Target, an acylphosphatase from Motilimonas: MAHIGVEVLVSGVVQGVGFRFFTTREAEKLEITGHVSNLADGDVRVEAYGDPANIKTLLAWLEHGPNSAKVAHLVAKEIPFKQVHAFTVE

Starting binder, a nanobody (VHH): QVQLVESGGGLVQAGGSLRLSCAASGFIGQIVKMYWYRQAPGKEREWVAAIASKGNYTRYADSVKGRFTISRDNAKNTVYLQMNSLKPEDTAVYYCNVYTFGGGSPDDKYWGQGTQVTVSA

A model of the two together, with the target as the first chain:
């Protein structure tokens, strides 16, 4: 199965709660590359590339996040695959 | 051609109200969030409010919570900012902006001319 990309915006109490750290850990377990970043409005943005089944698993995790987070809203869209060698915090 | 057109600014006494409008057009991809920013003289542009394109999700900077209300008209890709209980420190040029999926970096924002809000003591 060809790899895909996804762009995700996660809203709620999602900054200052370890969201980026735990997203990196989950992505690494799933062999997903890309990055996670904090936005000025308090959202977290995720750009992820990998196997479609693993992307679905990551998306399901992102709907709840780490225990300290409160995810109020999540939107996602498939984007073209891009070769990236790690999952980083930006 | 991408365009952001802000309107509704003006001169108002402290404690007064204004309603700003912004029409967004020419964007490729779907707009998923709309924003208001402001920039006072000699200061950096700062985020004020955000609204999601779907659902009832809004967020405000602490300095405007309880006084400003963001809203939108989905059919027109138009965002509004109702500003109540205005203070002199709200004096700034107000700008709208949008987030689109697949548009690349968030740094690819387009800015209009803005609309001036001046609040006299």
């Amino acid at each position: 199965m060809a790899h895909i990309g996804v762009e995700v915006l996660v809203s709620g109490v999602v900054q200052g709660v370890g969201f980026r750290f735990f997203t990196t850990r989950e992505a690494e377990k799933l062999e997903i590359t890309g990055h996670v970043s904090n936005l000025a409005d308090g959202d977290v943005r995720v750009e992820a590339y990998g196997d479609p089944a693993n992307i679905k698993t990551l998306l399901a995790w992102l709907e709840h996040g780490p225990n300290s987070a409160k995810v109020a809203h999540l939107v996602a869209k498939e984007i073209p695959f891009k070769q990236v060698h790690a999952f980083t915090v930006e | 051609q991408v365009q952001l057109v802000e309107s509704g600014g003006g001169l108002v006494q402290a404690g007064g109200s204004l309603r700003l409008s912004c029409a967004a057009s020419g964007f490729i991809g779907q707009i998923v969030k709309m924003y208001w920013y402001r920039q006072a003289p000699g200061k950096e542009r700062e985020w004020v409010a955000a609204i999601a394109s779907k659902g009832n999700y809004t967020r405000y900077a602490d300095s405007v919570k309880g006084r400003f209300t963001i809203s939108r008209d989905n059919a027109k890709n138009t965002v509004y900012l109702q500003m109540n209980s205005l203070k002199p420190e709200d004096t700034a040029v107000y700008y709208c902006n949008v987030y689109t999926f697949g548009g690349g970096s968030p740094d690819d924002k387009y800015w209009g001319q803005g609309t001036q809000v001046t609040v006299s003591a």

The site was a patch of β-strands and an adjoining loop on the target. It offered the hydrophobic L9 and V75, the acidic E7, D41 and D43, and polar or basic residues such as S11, R45, H73 and K77. The nanobody met it with all three of its binding loops (CDR1, CDR2 and CDR3) and with framework residue W47. Residues are numbered sequentially along each chain, not by an antibody scheme.

Every structure here was predicted, and every effect comes from a computed assessment of the interface, not from a measurement. Each step made one or more replacements in the running best, which at first was the starting nanobody.

Step 1 was Y35S+Y57L+Y99P. In CDR1, Y35 lay against target D41. In CDR2, Y57 covered target S11, G12, A72 and H73 and hydrogen-bonded to the G12 backbone. In CDR3, Y99 rested on target E7, L9 and R45, with hydrogen bonds to E7 and R45. The calculation strongly disfavored the combination and found no reliable binding pose. Stripping out these tyrosines probably removed too much of the interface, though the loss cannot be assigned to any one of them.

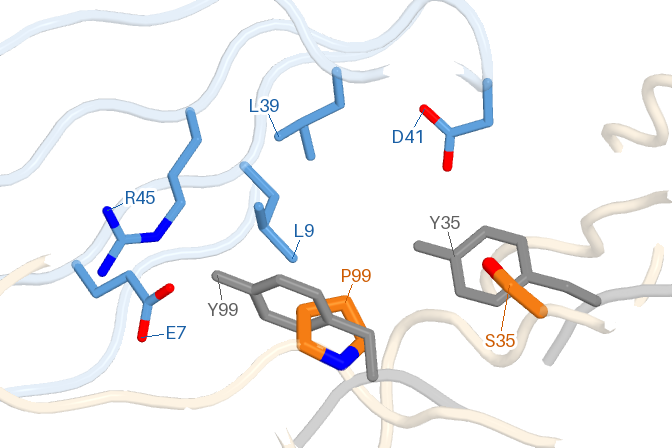
Y99P and Y35S near target E7, L9, D41 and R45, with old side chains in gray, new ones in orange and target residues in blue. Here and below, any dashes link polar atoms that lie close in one sampled model; a bond that most other predictions lack is treated as absent in the text.

Step 2, Y57G+Y99W, changed the tyrosine beside target S11 and H73 and the one bonded to target E7 and R45. It was expected to reduce affinity sharply, and the nanobody could not be placed with confidence. Glycine leaves no side chain for packing, while tryptophan is bulkier than tyrosine and lacks its hydroxyl, so either could have been responsible.

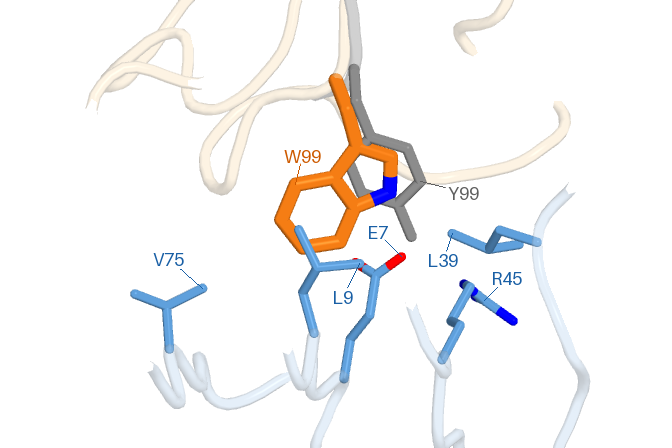
Y99W with target E7, L9, L39, R45 and V75.

Step 3 was R59L+G104E. R59, in CDR2, had hydrogen-bonded to the backbone of target G12 and leaned on target G42, while G104, in CDR3, had no lasting contact. The pair was disfavored by the calculation. L59 only grazed target D41 and E104 found no partner, although binder F101 picked up target L9. The likelier cause was the loss of arginine's long, polar reach.

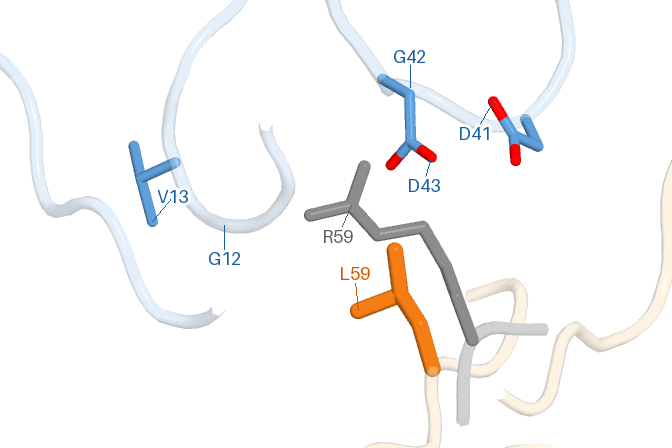
R59L with target G12, D41, G42 and D43.

Step 4, K33Q+Y35R+Y99D, altered the tyrosines on target D41 and E7 along with CDR1's K33, which touched target L9 and formed salt bridges with target D41 and D43. Predicted affinity fell. The nanobody took a different pose, with Q33 against target L39 and bonded to the backbone of target A40. R35 had no stable contact, and D99 merely brushed L39. The original arrangement seems to have depended on at least one of the residues removed.

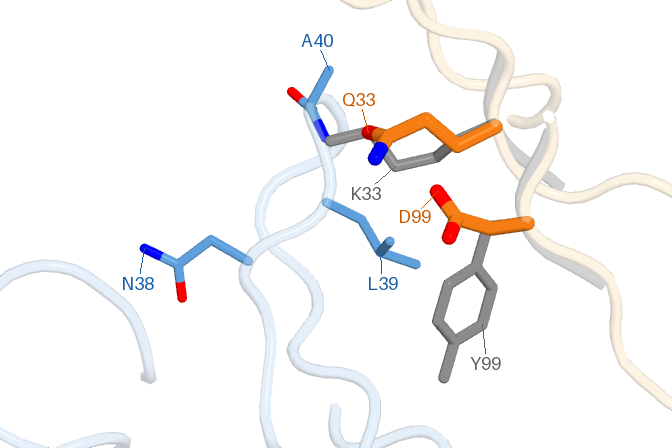
K33Q and Y99D near target N38, L39 and A40, with the old binder laid onto the new pose.

Step 5 made the single replacement F101Y in CDR3, where the phenylalanine lay across target E7, V75, A76 and K77. The calculation disfavored it. Tyrosine kept E7, A76 and K77 but lost V75, suggesting that the added hydroxyl shifted the ring away from a useful hydrophobic contact.

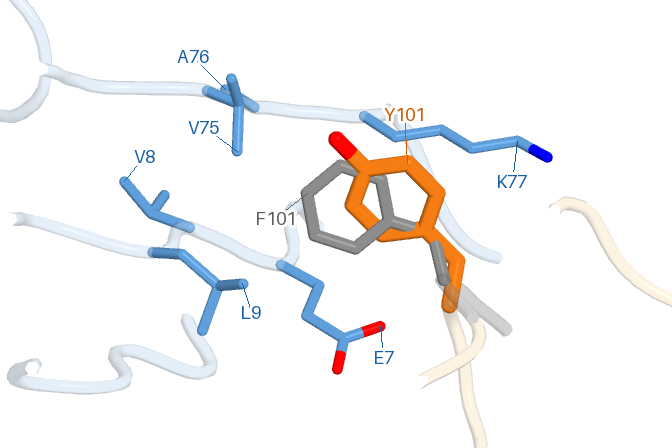
F101Y with target E7, V75, A76 and K77.

Step 6, A52Y, enlarged a CDR2 alanine that only just reached target H73. Expected affinity was about the same, and the replacement was not kept. Y52 settled on target L9, H73 and V75 and hydrogen-bonded to target S11 and D43, while binder K33 lost its contact with L9. That loss may have offset the gains, but the contacts do not fully explain the flat result.

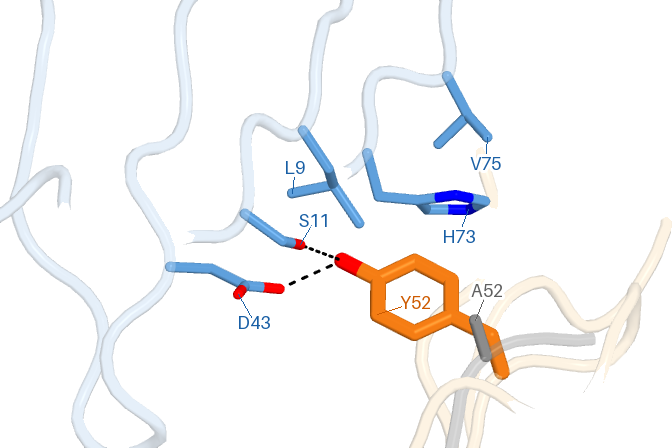
A52Y with target L9, S11, D43, H73 and V75.

Step 7 was Y35D+K54T+Y57N. Besides the tyrosines on target D41 and around target G12, it changed K54 in CDR2, whose backbone hydrogen-bonded to target H73. This set was heavily disfavored by the calculation, and no dependable pose emerged. An aspartate facing D41 could be repelled, and asparagine covers less surface than tyrosine, but these effects were not separated.

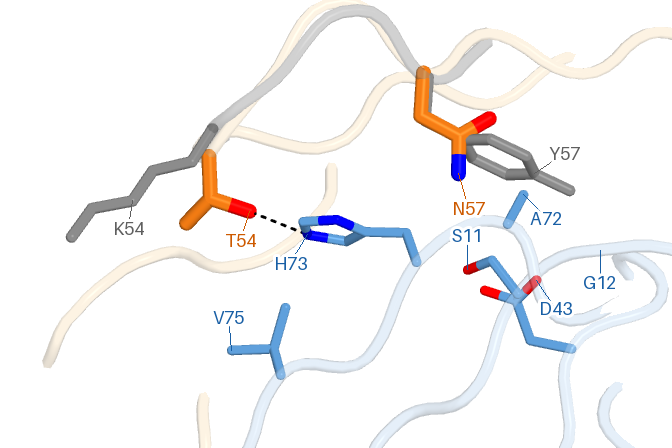
Y57N and K54T with target S11, G12, A72 and H73.

Step 8, A52R, returned to the alanine at the edge of target H73. The calculation showed no real preference, so the starting design remained the running best. R52 hydrogen-bonded to target S11 and H73 and formed a salt bridge with target D43. Binder R59 also paired with D43, and binder F101 reached target L9. The new polar bonds may only have repaid the cost of taking charged groups out of water.

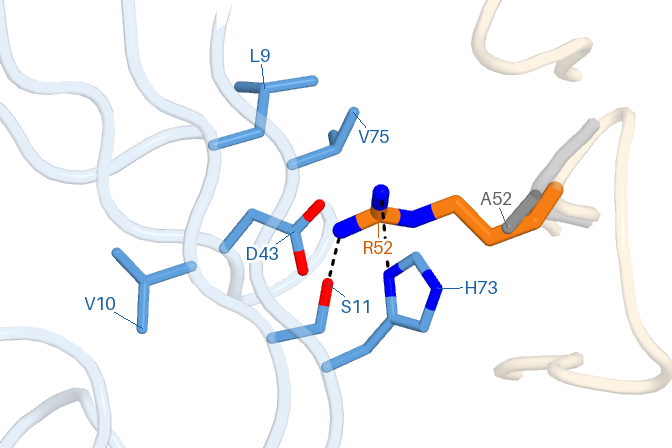
A52R with target L9, S11, D43 and H73.

Step 9, S53T+S105G, changed serines in CDR2 and CDR3, neither in steady contact with the target. The pair was favored by the calculation and became the running best. T53 and G105 stayed off the target too, but binder K33 gained a hydrogen bond to target S11. An indirect effect on loop shape is plausible, though the contacts do not show which replacement mattered.

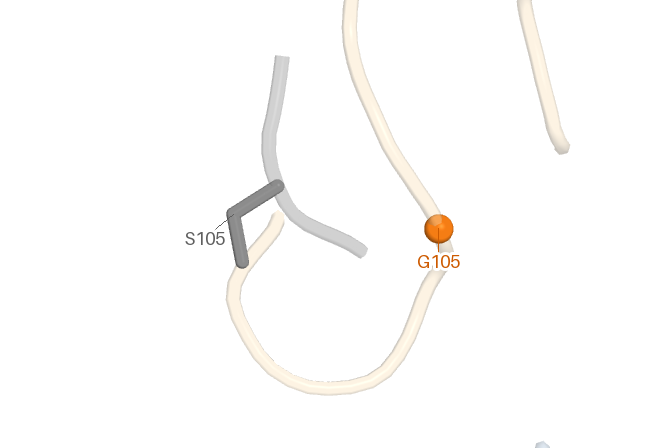
S105G, with the old binder laid onto the new pose and no target residue near enough to draw.

Step 10, K54D, reversed the charge of the residue whose backbone bonded to target H73. It was expected to leave affinity essentially unchanged and was not carried forward. D54 touched H73 and hydrogen-bonded to it, so the lysine's positive charge appeared to matter little.

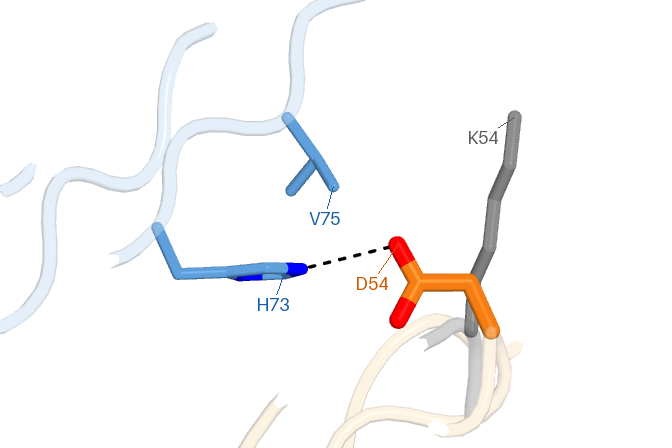
K54D with target H73 and V75.

Step 11 was A50K+Y57H, both in CDR2. A50 had grazed target D41, and Y57 lay on target S11, A72 and H73 while bonding to the G12 backbone. The calculation disfavored the change. K50 formed salt bridges with target D41 and D43, and binder Y35, R59 and F101 gained contacts. However, H57 kept only S11, and binder K33 lost its bond to that serine. The added charge pairing apparently could not make up for the smaller ring, or carried a cost of its own.

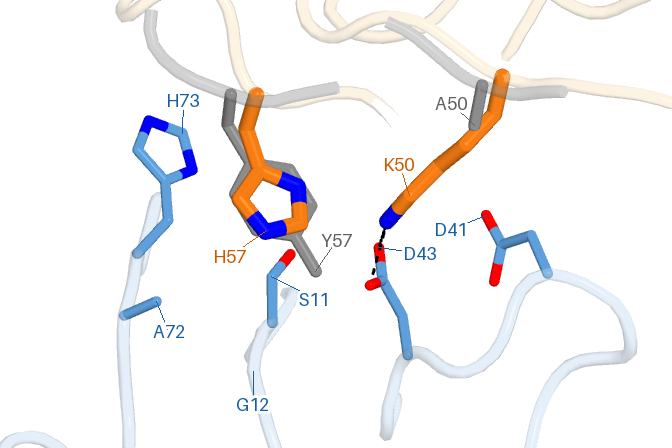
Y57H and A50K with target S11, D41, D43, A72 and H73.

Step 12, Y99H+F101R, changed the CDR3 rings that together spanned target E7, L9, R45 and V75 through K77. A large drop in affinity was predicted, with no trustworthy pose. Both new side chains are more polar and probably suited L9 and V75 poorly, and the arginine may also have been repelled by K77.

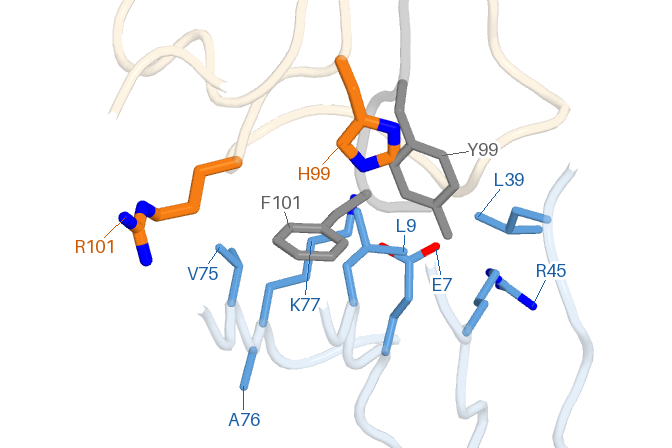
Y99H and F101R with target E7, L9, R45, V75 and K77.

Step 13, K33Q+Y57Q, removed the lysine that engaged target L9, S11, D41 and D43, and the tyrosine over target A72 and H73. It was strongly disfavored by the calculation. The nanobody moved to another pose, where Q33 hydrogen-bonded to target E28 and Q57 lightly touched it. As in step 4, a set containing K33Q changed the pose, which is consistent with the lysine helping to locate the binder at D41 and D43.

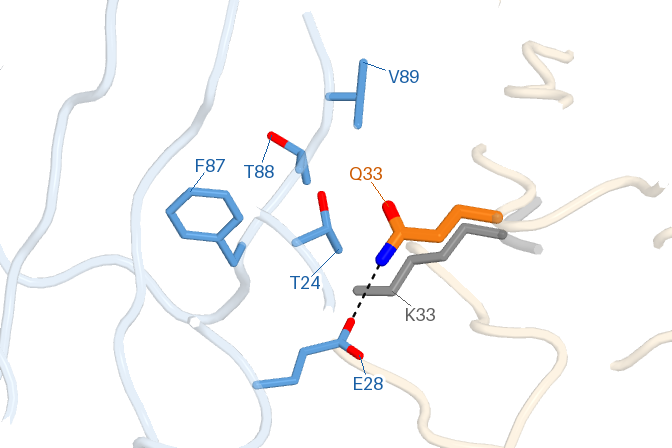
K33Q near target T24, E28 and F87, with the old binder laid onto the new pose.

Step 14 was Y35W+R59L. Y35 rested on target D41, and R59 by now hydrogen-bonded to the target backbone at G12 and D41. The pair was expected to reduce affinity greatly. W35 still lay against D41 and added a hydrogen bond to it, but L59 hardly reached that residue, and binder K33 lost its bond to target S11. Together with step 3, this cast suspicion on R59L, although it was never tried alone.

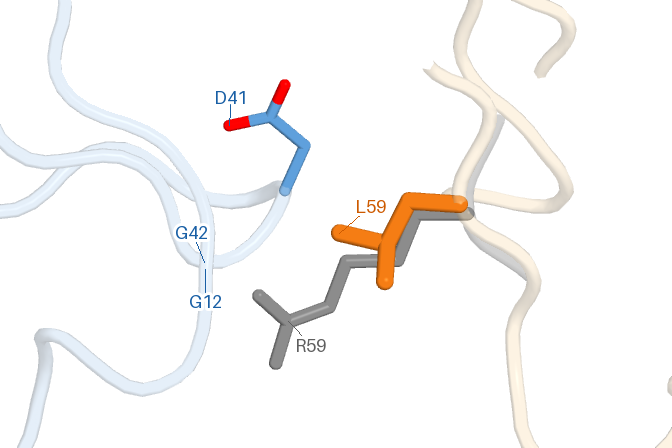
R59L with target G12, D41 and G42.

Step 15, F101W, enlarged the ring lying on target E7, V75, A76 and K77. It was expected to enhance affinity and joined S53T and S105G in the running best. Tryptophan kept all those contacts, and binder Y99 gained one with target L39. Unlike tyrosine in step 5, it added a broad, mostly nonpolar surface without giving up V75, which probably let it cover the strand more fully.

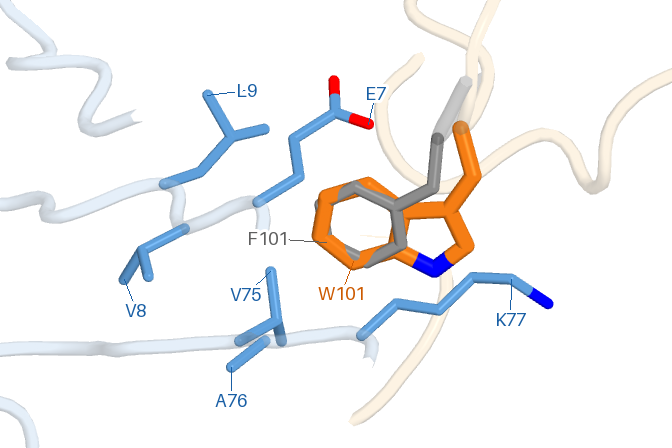
F101W with target E7, V75, A76 and K77.

Step 16 was I28T+A52Y+G55S. I28, in CDR1, had no regular target contact, while A52 and G55, in CDR2, each skimmed target H73. The calculation favored the set, and all three were carried into the running best. Y52 lay on target L9, H73 and V75 and hydrogen-bonded to target S11 and D43. S55 touched and hydrogen-bonded to H73, and T28 stayed clear of the target.

The surrounding contacts shifted as well. Binder Y35 gained a hydrogen bond to target D41, R59 a salt bridge with target D43, and W101 a contact with target L9. Meanwhile, binder K33, K54 and Y57 lost their hydrogen bonds to target S11, H73 and G12, respectively. Since A52Y alone had been neutral in step 6, the gain may have come from its companions, or from their cooperation with it in the updated binder.

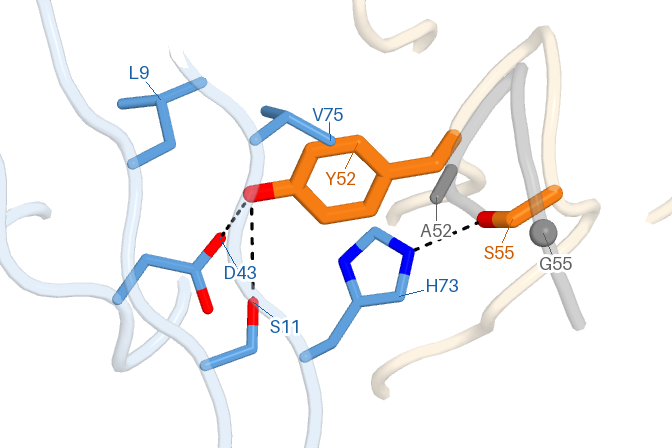
A52Y and G55S with target L9, S11, D43, H73 and V75.

Step 17, G102P, changed the CDR3 glycine whose backbone hydrogen-bonded to target E7. It was disfavored by the calculation. P102 made only glancing contact with target E7 and I79, and the backbone of binder G103 took over the bond to E7. Proline has no backbone NH and restricts the shape of a loop, so the shifted arrangement was probably a poorer fit.

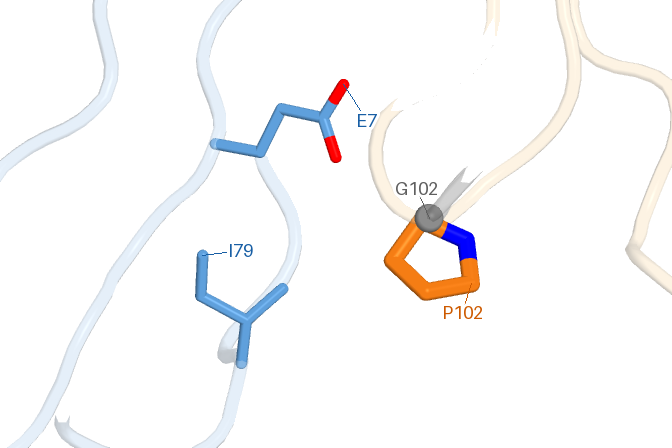
G102P with target E7 and I79.

Step 18, W101H, exchanged the tryptophan spread over target E7, L9, V75, A76 and K77 for histidine. Expected affinity fell steeply. H101 retained only K77, and binder Y99 stopped packing against target R45. A small, polar ring seemed unable either to cover this patch or to support the nearby tyrosine.

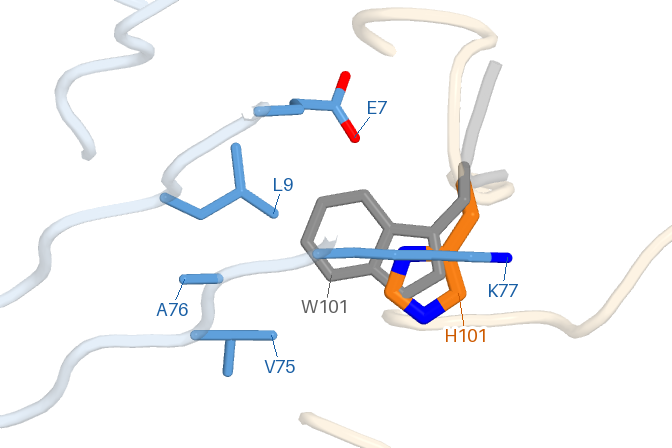
W101H with target E7, L9, V75, A76 and K77.

Step 19 was Q30R+T100I+G102P. Q30, in CDR1, had no consistent contact, while in CDR3, T100 brushed target E7 and G102 bonded to it through the backbone. The calculation strongly disfavored the combination. None of the new residues held on to the target. Binder W101 gained a hydrogen bond to E7, but Y35 lost its bond to target D41 and Y99 its packing on target R45. Given step 17, proline probably contributed, and the other replacements may have deepened the loss.

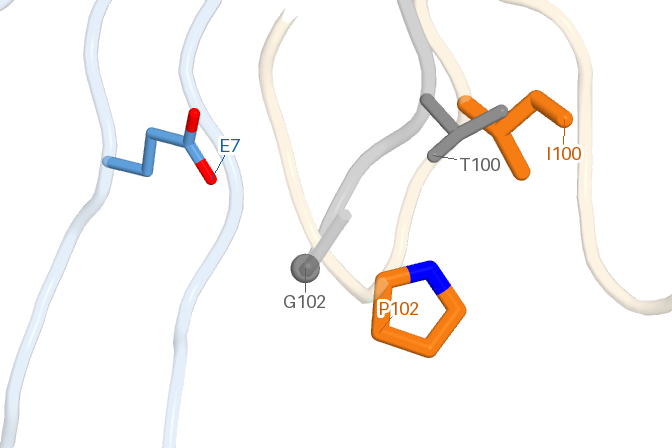
G102P and T100I with target E7.

The best design overall was the one from step 16, which carried I28T+A52Y+S53T+G55S+F101W+S105G. It was strongly favored over the starting nanobody by the calculation, and its interface was predicted with confidence.

Its sequence: QVQLVESGGGLVQAGGSLRLSCAASGFTGQIVKMYWYRQAPGKEREWVAAIYTKSNYTRYADSVKGRFTISRDNAKNTVYLQMNSLKPEDTAVYYCNVYTWGGGGPDDKYWGQGTQVTVSA

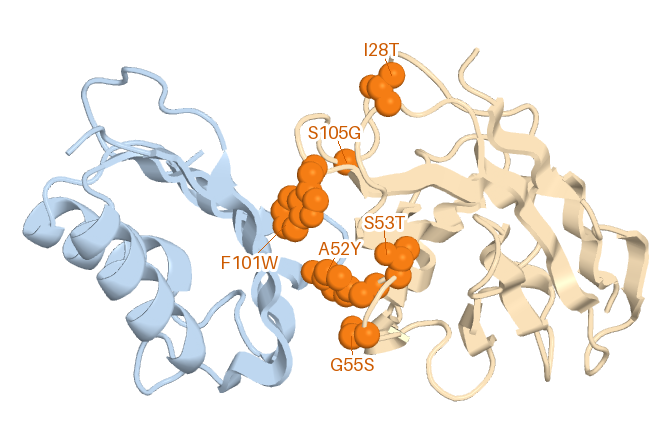
The whole final complex, with the target in pale blue, the binder in pale orange and the side chains that differ from the start as orange spheres.

For this target, the predictions favored aromatic side chains across the strands and positive charges beside target D41 and D43. The clearest evidence came at binder position 101, which called for a large, mostly nonpolar ring over target V75, A76 and K77: tryptophan outdid phenylalanine, while tyrosine and histidine lost ground. Beside it, binder Y99 supplied a ring and a hydroxyl for target E7, L9 and R45, and G102 offered a backbone free to bond to E7.

At the target's aspartates, the favored arrangement used the long, basic binder residues K33 and R59, with Y35 and W47 against target D41. Around target S11 and H73, it used binder Y57, joined by Y52 and the small, polar S55. Positions 33, 35, 57, 59 and 99 were changed only in combinations, so their individual importance is an inference, but every such combination was disfavored. Positions 52 and 54 were more tolerant, and T53 and G105 helped as a pair without steadily touching the target.

The predictions argued against proline at binder position 102, a small or more polar ring at 101, shrinking the interface tyrosines, and removing the charges at 33 and 59. Extra contacts alone did not ensure a gain, and the favored designs all kept this aromatic and basic core while adjusting the fit around it.